# A minibinder for an actinomycete AAA+ ATPase domain-containing protein

The target is an AAA+ ATPase domain-containing protein from Actinomycetes.

Target sequence: MPNIALYGLPGAGKSTFARLLTQQLGTSGVPCALVKIGAPLYELQALIYSVAGRPLLEPTAQDGLLLADLAGHLRRINPTSLTDLFAAKVAAAPSGSVLVCDDMRAPDVEAVTDLGFRLVEITAPEPLRCRRRQSRGDLSQGDEQHPSEAPVEAQPWLRVHNDGDLDRLWDEAGRVAAQVLR

Starting binder sequence: MKLTKKQEKELEKFVKKLEKKGMSKDYVIDLVTFFANRNNASMIRKILKDEGFENEIELFDKLLDFVKKVKN

In silico complex, binder last:
């Protein structure tokens, strides 16, 4: 059973699809976990806020400016730092589990595919993507338009179109889960 | 799911409050429809958190409670 990495333009519904896919795989008795390449950045963010005297209440809070700066510094220090940590997490995963990564970006594609992840592209029409960007509760606006966040140009194993109907997206997660189980 | 006129007005009030917080009406309706079909509030909360609507979860939970009452 292959591990899965999702990619697509901002607002395409990658995080939503990852949740639906995890549930579909869980219904079939497959241990499944969401994994993020950016997980170390959230840990560093939390430490910085703690040191600054403003501890974060939610582990998923996003200071987008800080997260982008941290990623830049880690990659300047060691270009493979984030993907090396991700590889270690993948190697420690329980046997027989399926890992789903929902935050793969263009710089990460080679490392992720080298780890044996199969790519799933999530597409959505522009109006749908725009309507989802109105509010996210971010601590500062991360620049999802940042030049280093260029679109991924890899050939996908499977493609999923998100037309905004969650029941259809649920059915698509079922289709992808069935392919994983083959 | 069928709603009385009173229930439709109540739903519209929730939708307007969520729109003021930045959620589109279409997205709110999509989530409500999905909840009505799947009855999984935990998944809805996780989706909202993942999509950056963490601050809206409390209000959305009240909306989901309303939907549960309508279905009963």
């Amino acid at each position: 059973m292959p591990n899965i990495a999702l990619y697509g333009l901002p607002g395409a519904g990658k995080s939503t699809f990852a949740r639906l896919l995890t549930q579909q795989l869980g219904t079939s008795g497959v241990p499944c976990a969401l994994v993020k390449i950016g997980a170390p950045l959230y840990e560093l963010q939390a430490l910085i806020y703690s040191v600054a005297g403003r501890p974060l209440l939610e582990p998923t809070a996003q200071d987008g400016l800080l997260l982008a700066d941290l990623a830049g510094h880690l990659r300047r220090i060691n270009p493979t730092s984030l993907t090396d940590l991700f590889a270690a997490k993948v190697a420690a995963a329980p046997s027989g589990s399926v890992l789903v990564c929902d935050d793969m970006r263009a710089p990460d594609v080679e490392a992720v595919t080298d780890l044996g992840f199969r790519l799933v592209e999530i597409t959505a029409p522009e109006p749908l993507r725009c309507r989802r960007r109105q509010s996210r509760g971010d601590l500062s606006q991360g620049d999802e338009q940042h030049p280093s966040e260029a679109p991924v140009e890899a050939q996908p194993w499977l493609r999923v179109h998100n037309d905004g109907d969650l029941d259809r997206l649920w059915d698509e997660a079922g289709r992808v889960a069935a392919q994983v189980l083959r | 799911m069928k709603l009385t006129k009173k229930q439709e007005k109540e739903l519209e009030k929730f939708v307007k409050k969520l729109e003021k917080k930045g959620m589109s009406k279409d997205y709110v309706i999509d989530l409500v429809t999905f909840f009505a079909n799947r009855n999984n509030a935990s998944m809805i909360r996780k989706i909202l958190k993942d999509e950056g609507f963490e601050n809206e979860i409390e209000l959305f939970d009240k909306l989901l409670d309303f939907v549960k009452k309508v279905k009963n």

All structures and binding effects here are predicted by computation, not measured.

## Step 1

Together, the binder changes G to D at position 22, N to H at 40, I to Q at 47 and E to Q at 56 compromise predicted affinity. The variant cannot be placed reliably on the target. Binder I47 had rested against target T16, while the other three made little or no contact. Losing that nonpolar side chain is a plausible cause, though it is not tested alone. The starting design remains the running best.

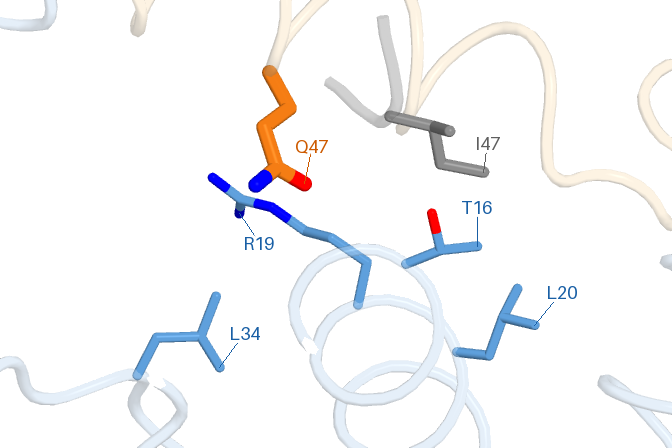
I to Q at position 47, overlaid on the earlier pose, with the old side chain gray, the new one orange and target T16, R19, L20 and L34 blue. In every panel, a dashed line is a polar contact in that particular model; the discussion ignores those that don't recur across predictions.

## Step 2

R to H at position 38 and E to R at 56 on the binder: predicted binding is up against the running best. H38 replaces a salt bridge to target D167 with a hydrogen bond and still lies against target W170. Position 56 has no lasting contact before or after. A compact polar ring may suit this pairing of acid and aromatic, although neither change can be credited separately. Both carry forward.

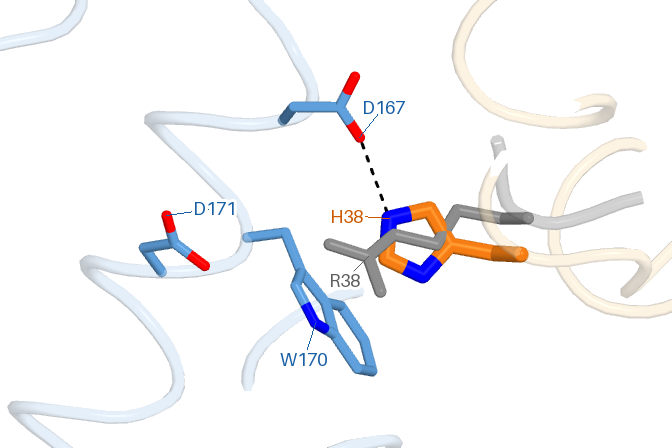
R to H at position 38, beside target D167, W170 and D171.

## Step 3

The changes are S to F at position 24 and L to Y at 31, and the binder's modelled hold is far looser. Binder S24 had no steady partner, and L31 had leaned on target L166. With no dependable structure for the variant, the contacts do not explain the loss. The running best stands.

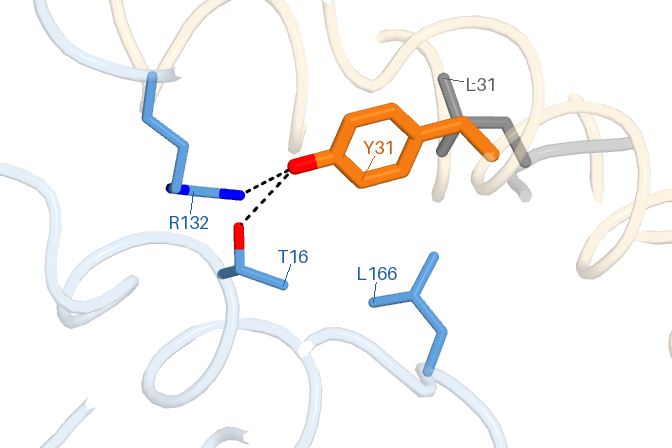
L to Y at position 31, near target T16, R132 and L166.

## Step 4

For S to F at position 24, Y to E at 27, K to E at 46 and E to N at 51, the predicted outcome is a gain of affinity. Binder K46 had put a positive charge beside target R19, whereas E46 forms a salt bridge with it, probably turning repulsion into attraction.

Binder F24 now lies against target R131 and S135, so phenylalanine is acceptable here in this setting. E27 hydrogen-bonds to target S135, where the tyrosine had only grazed target T16. N51 keeps a hydrogen bond to T16 but loses the one to its backbone. All four changes carry forward, their shares unknown.

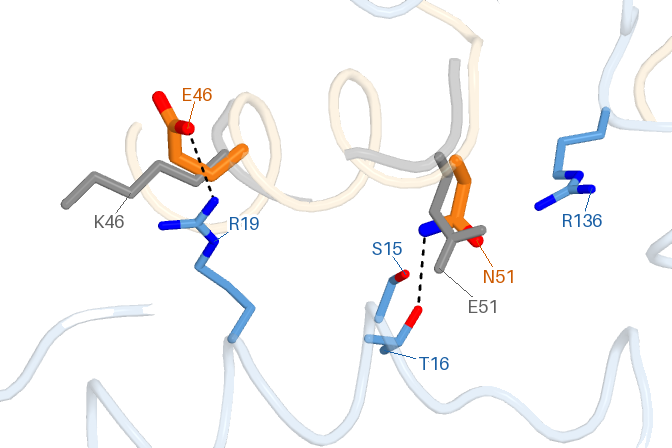
E to N at position 51 and K to E at 46, with target S15, T16, R19 and R136.

## Step 5

Changing M to Y at position 43 and E to I at 46 severely compromises predicted affinity. No convincing complex emerges. Isoleucine cannot keep the salt bridge to target R19, and a rigid tyrosine may fit poorly where methionine touched target Q23 and W170. Either could be responsible, and both are dropped.

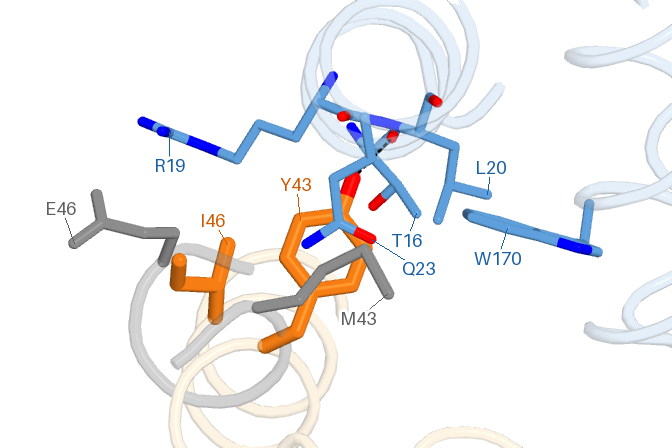
M to Y at position 43 and E to I at 46, among target T16, R19, L20, Q23 and W170.

## Step 6

D to S at position 30 and M to L at 43 on the binder: computed binding rises above the running best. Binder D30 had sat close to another acid, target D165. Serine removes that like-charge pairing, keeps the hydrogen bond to the backbone of target L166 and adds one to that of G164. Binder L43 leaves target W170 and settles against R19, L20 and Q23. Reduced repulsion and altered packing may both help, and both changes are kept.

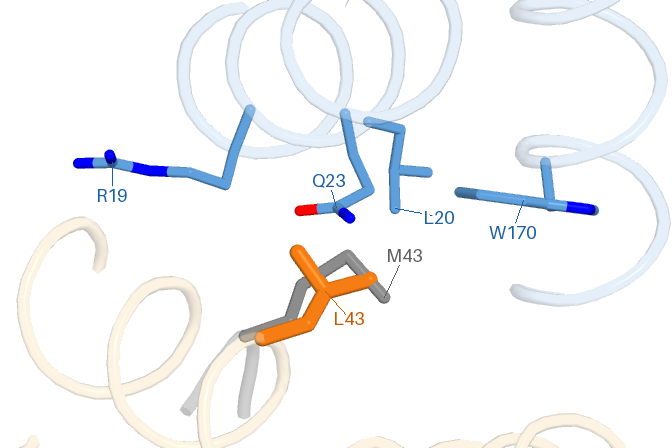
M to L at position 43, among target R19, L20, Q23 and W170.

## Step 7

With D to G at position 26 and E to D at 54, the expected hold is neither tighter nor looser. Glycine gives up the salt bridge to target R131. Binder D54 remains near the like charge of target E58 but hydrogen-bonds to T60, and binder H38 gains a hydrogen bond to target W170. Gains and losses may roughly cancel. Neither change is kept.

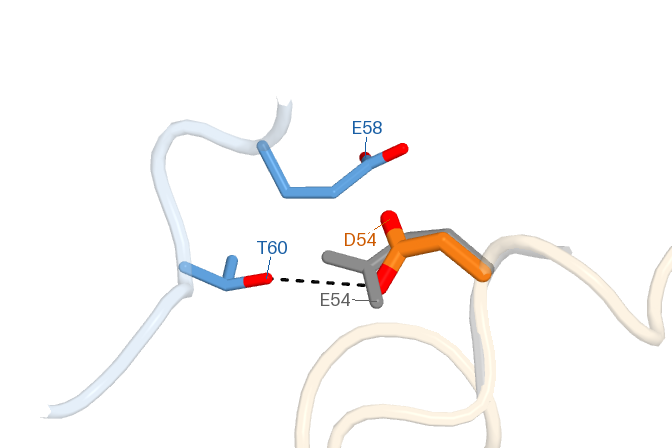
E to D at position 54, near target E58 and T60.

## Step 8

For L to Y at position 31 alone, the prediction is a gain of affinity. Tyrosine rests against target L166, as leucine did. Elsewhere, the backbone of binder D50 gains a hydrogen bond to target R136, while binder F24 and E27 lose their contacts with target S135.

The larger ring may seat the binder a little differently, though the contacts give no clear cause. The same change was part of the heavy loss in step 3, so its effect appears to depend on the surrounding sequence. This time it carries forward.

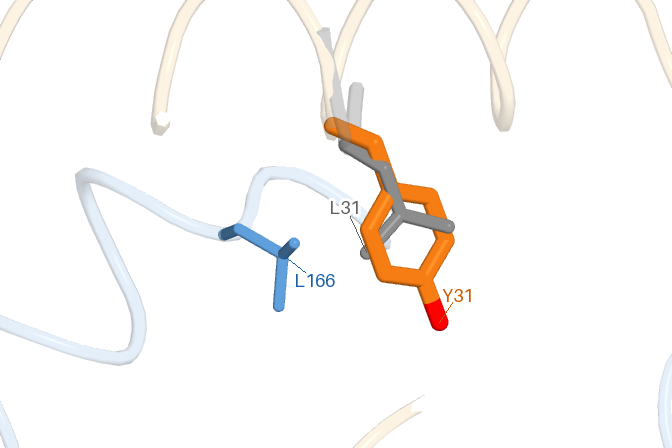
L to Y at position 31, beside target L166.

## Step 9

The combination of D to K at position 26, S to D at 30, F to Y at 34 and E to K at 46 greatly weakens predicted affinity. The binder's placement becomes uncertain. Lysines replace the acids that paired with target R131 and R19, and an acid returns near target D165, so repulsion is a reasonable inference. Tyrosine also adds a hydroxyl where binder F34 met target L166, D167 and W170. All four are discarded.

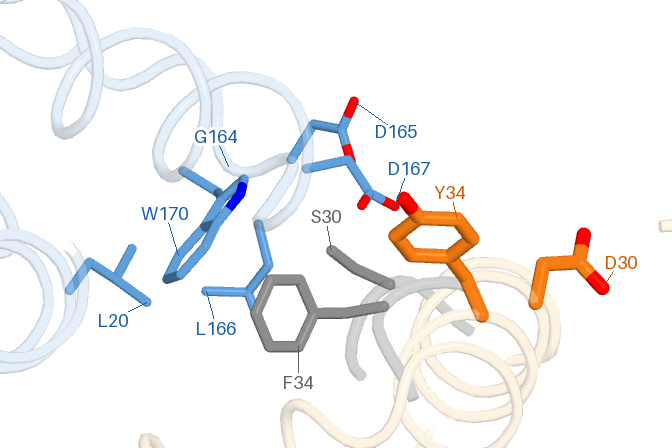
F to Y at position 34 and S to D at 30, overlaid on the earlier pose near target L20, G164, D165, L166, D167 and W170.

## Step 10

F to R at position 24, S to M at 30, E to Y at 46 and D to W at 50 on the binder: predicted binding falls far below the running best. There is no trustworthy bound structure, but both acids that paired with target R19 are gone. Arginine might also repel target R131, and methionine lacks the hydroxyl that serine offered near the backbone of target L166. These effects cannot be separated, and none of the changes is kept.

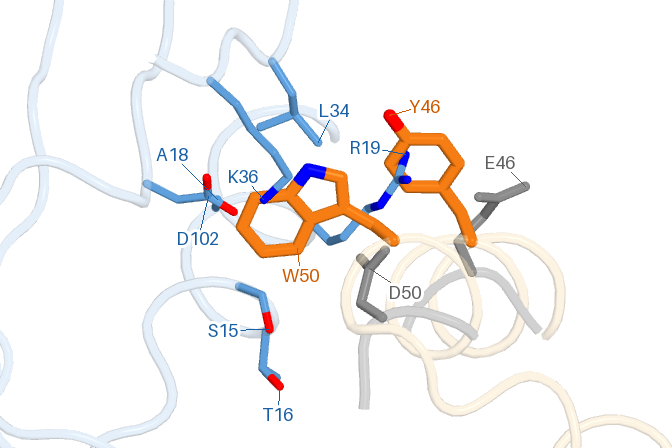
D to W at position 50 and E to Y at 46, overlaid on the earlier pose near target residues including S15, T16 and R19.

## Step 11

The changes are F to D at position 34 and E to D at 46, and the computed hold is much looser. The variant finds no well-defined position. Aspartate at 34 removes the ring that covered target L166, D167 and W170, and probably brings a like charge near D167. At 46 the charge survives, but the shorter side chain may reach target R19 less well. The running best is unchanged.

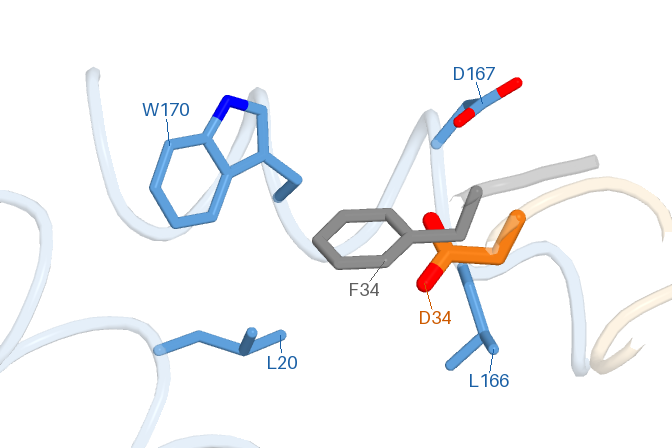
F to D at position 34, with target L20, L166, D167 and W170.

## Step 12

For T to D at position 33 and S to E at 42, the predicted outcome is essentially no change in affinity. Position 33 only brushes target D167 in either form, and position 42 has no persistent contact. Both seem peripheral enough to tolerate an acid. Neither change carries forward.

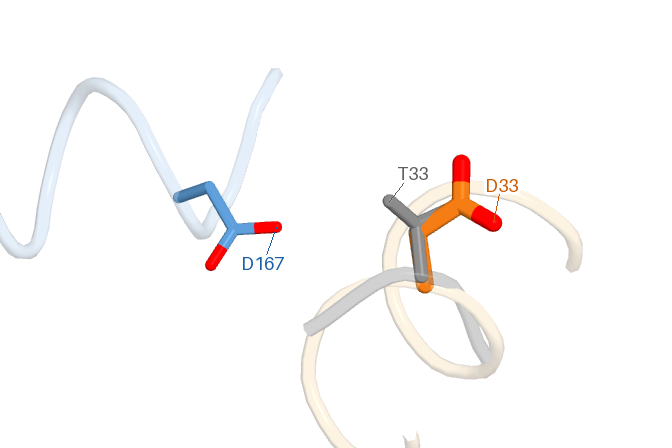
T to D at position 33, near target D167.

## Step 13

Changing E to D at position 27 and H to Y at 38 leaves predicted affinity about the same. Binder D27 forms salt bridges with target R131 and R132, where glutamate made only a glancing contact, but binder D26 loses its own bridge to R131. Y38 stays against target W170 without the hydrogen bond to D167. The trades appear to balance, and the running best stands.

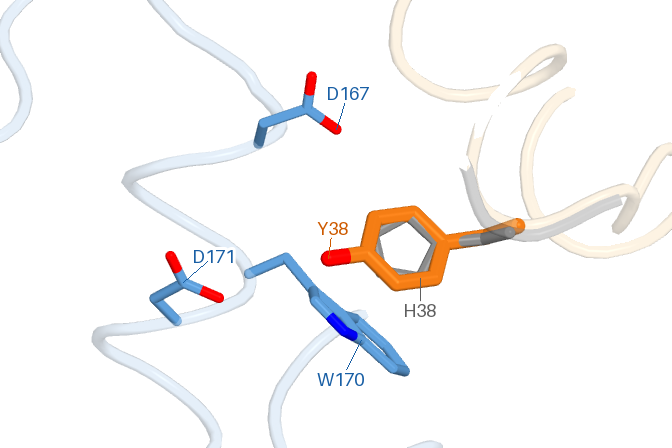
H to Y at position 38, beside target D167, W170 and D171.

## Step 14

D to V at position 50 and N to F at 51 on the binder: modelled binding is sharply down against the running best. V50 touches target S15 and R19, but the salt bridge to R19 and the backbone hydrogen bond to R136 disappear. F51 leans on target R132, replacing hydrogen bonds to T16 and R132.

Binder L43 gains contact with target L20 and W170, while binder I47 loses contact with R19. Nonpolar packing seems a poor substitute for the polar bonds here. Both changes are dropped.

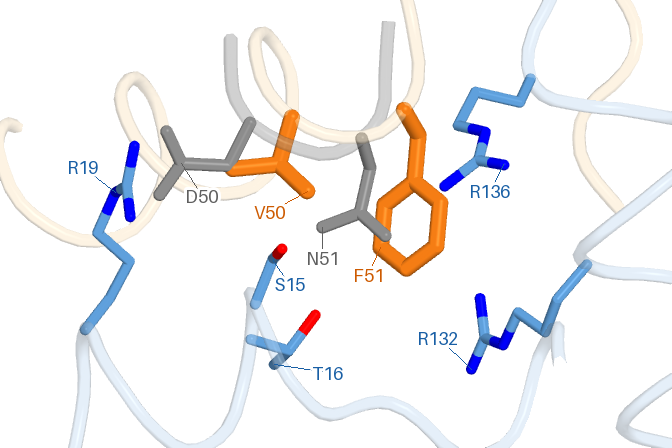
D to V at position 50 and N to F at 51, with target S15, T16, R19, R132 and R136.

## Step 15

With H to G at position 38 and D to Y at 50, the predicted hold is far looser. Glycine loses the hydrogen bond to target D167 and the contact with W170. Y50 lies against target R19 and T60 but cannot form a salt bridge, and binder I47 shifts from target R19 to L166. Losses at either site could account for the result. Neither change is kept.

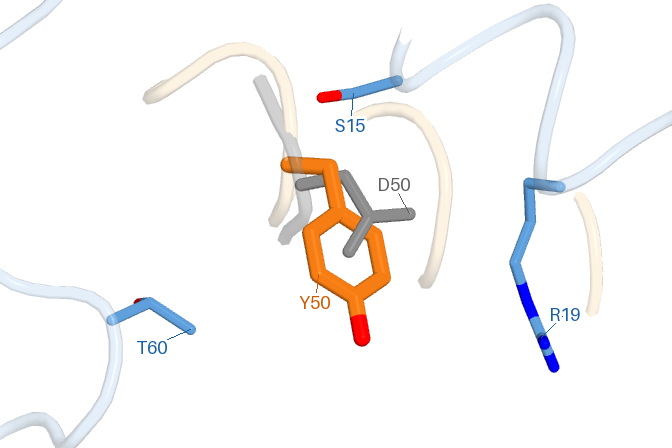
D to Y at position 50, near target S15, R19 and T60.

## What this target wants from a binder

The overall best is the design from step 8, predicted to bind far better than the start. Its new residues are F24, E27, S30, Y31, H38, L43, E46, N51 and R56.

Final binder sequence: MKLTKKQEKELEKFVKKLEKKGMFKDEVISYVTFFANHNNASLIREILKDNGFENRIELFDKLLDFVKKVKN

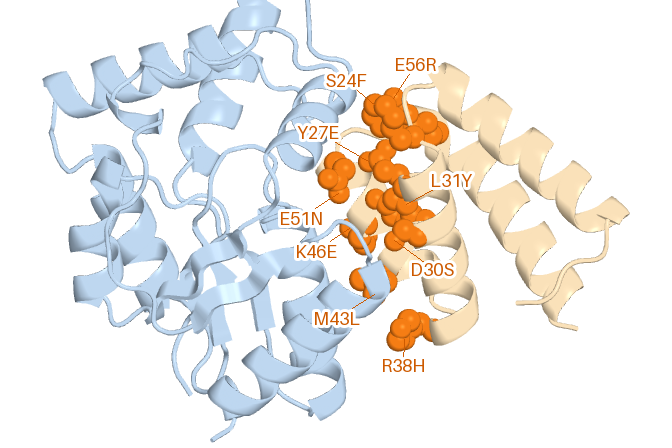
The final complex, with the target pale blue, the binder pale orange and the side chains that differ from the start as orange spheres.

The predictions favor acids facing the target's arginines, above all binder E46 and D50 around target R19. Binder D26 pairs with target R131, although variants that lose this bridge while gaining other bonds fare about as well. Near R19, the favored design has aliphatic side chains at binder positions 43 and 47, and a hydrogen-bonding one at 51 for target T16 and R132.

Around target L166, D167 and W170, the predictions favor rings at binder positions 31, 34 and 38, with N37 and H38 hydrogen-bonding to D167. A small, neutral serine at binder position 30 suits the target backbone beside D165. Binder F24 adds another ring against target R131, while positions 33, 42 and 56 make little or no contact.

The predictions argue against lysines facing the target's arginines, acids at binder positions 30 and 34, glycine at 38, and nonpolar or aromatic replacements at 46, 50 and 51. These cautions come from combined changes, so each remains an inference, and a side chain rejected in one combination may still be favored in another.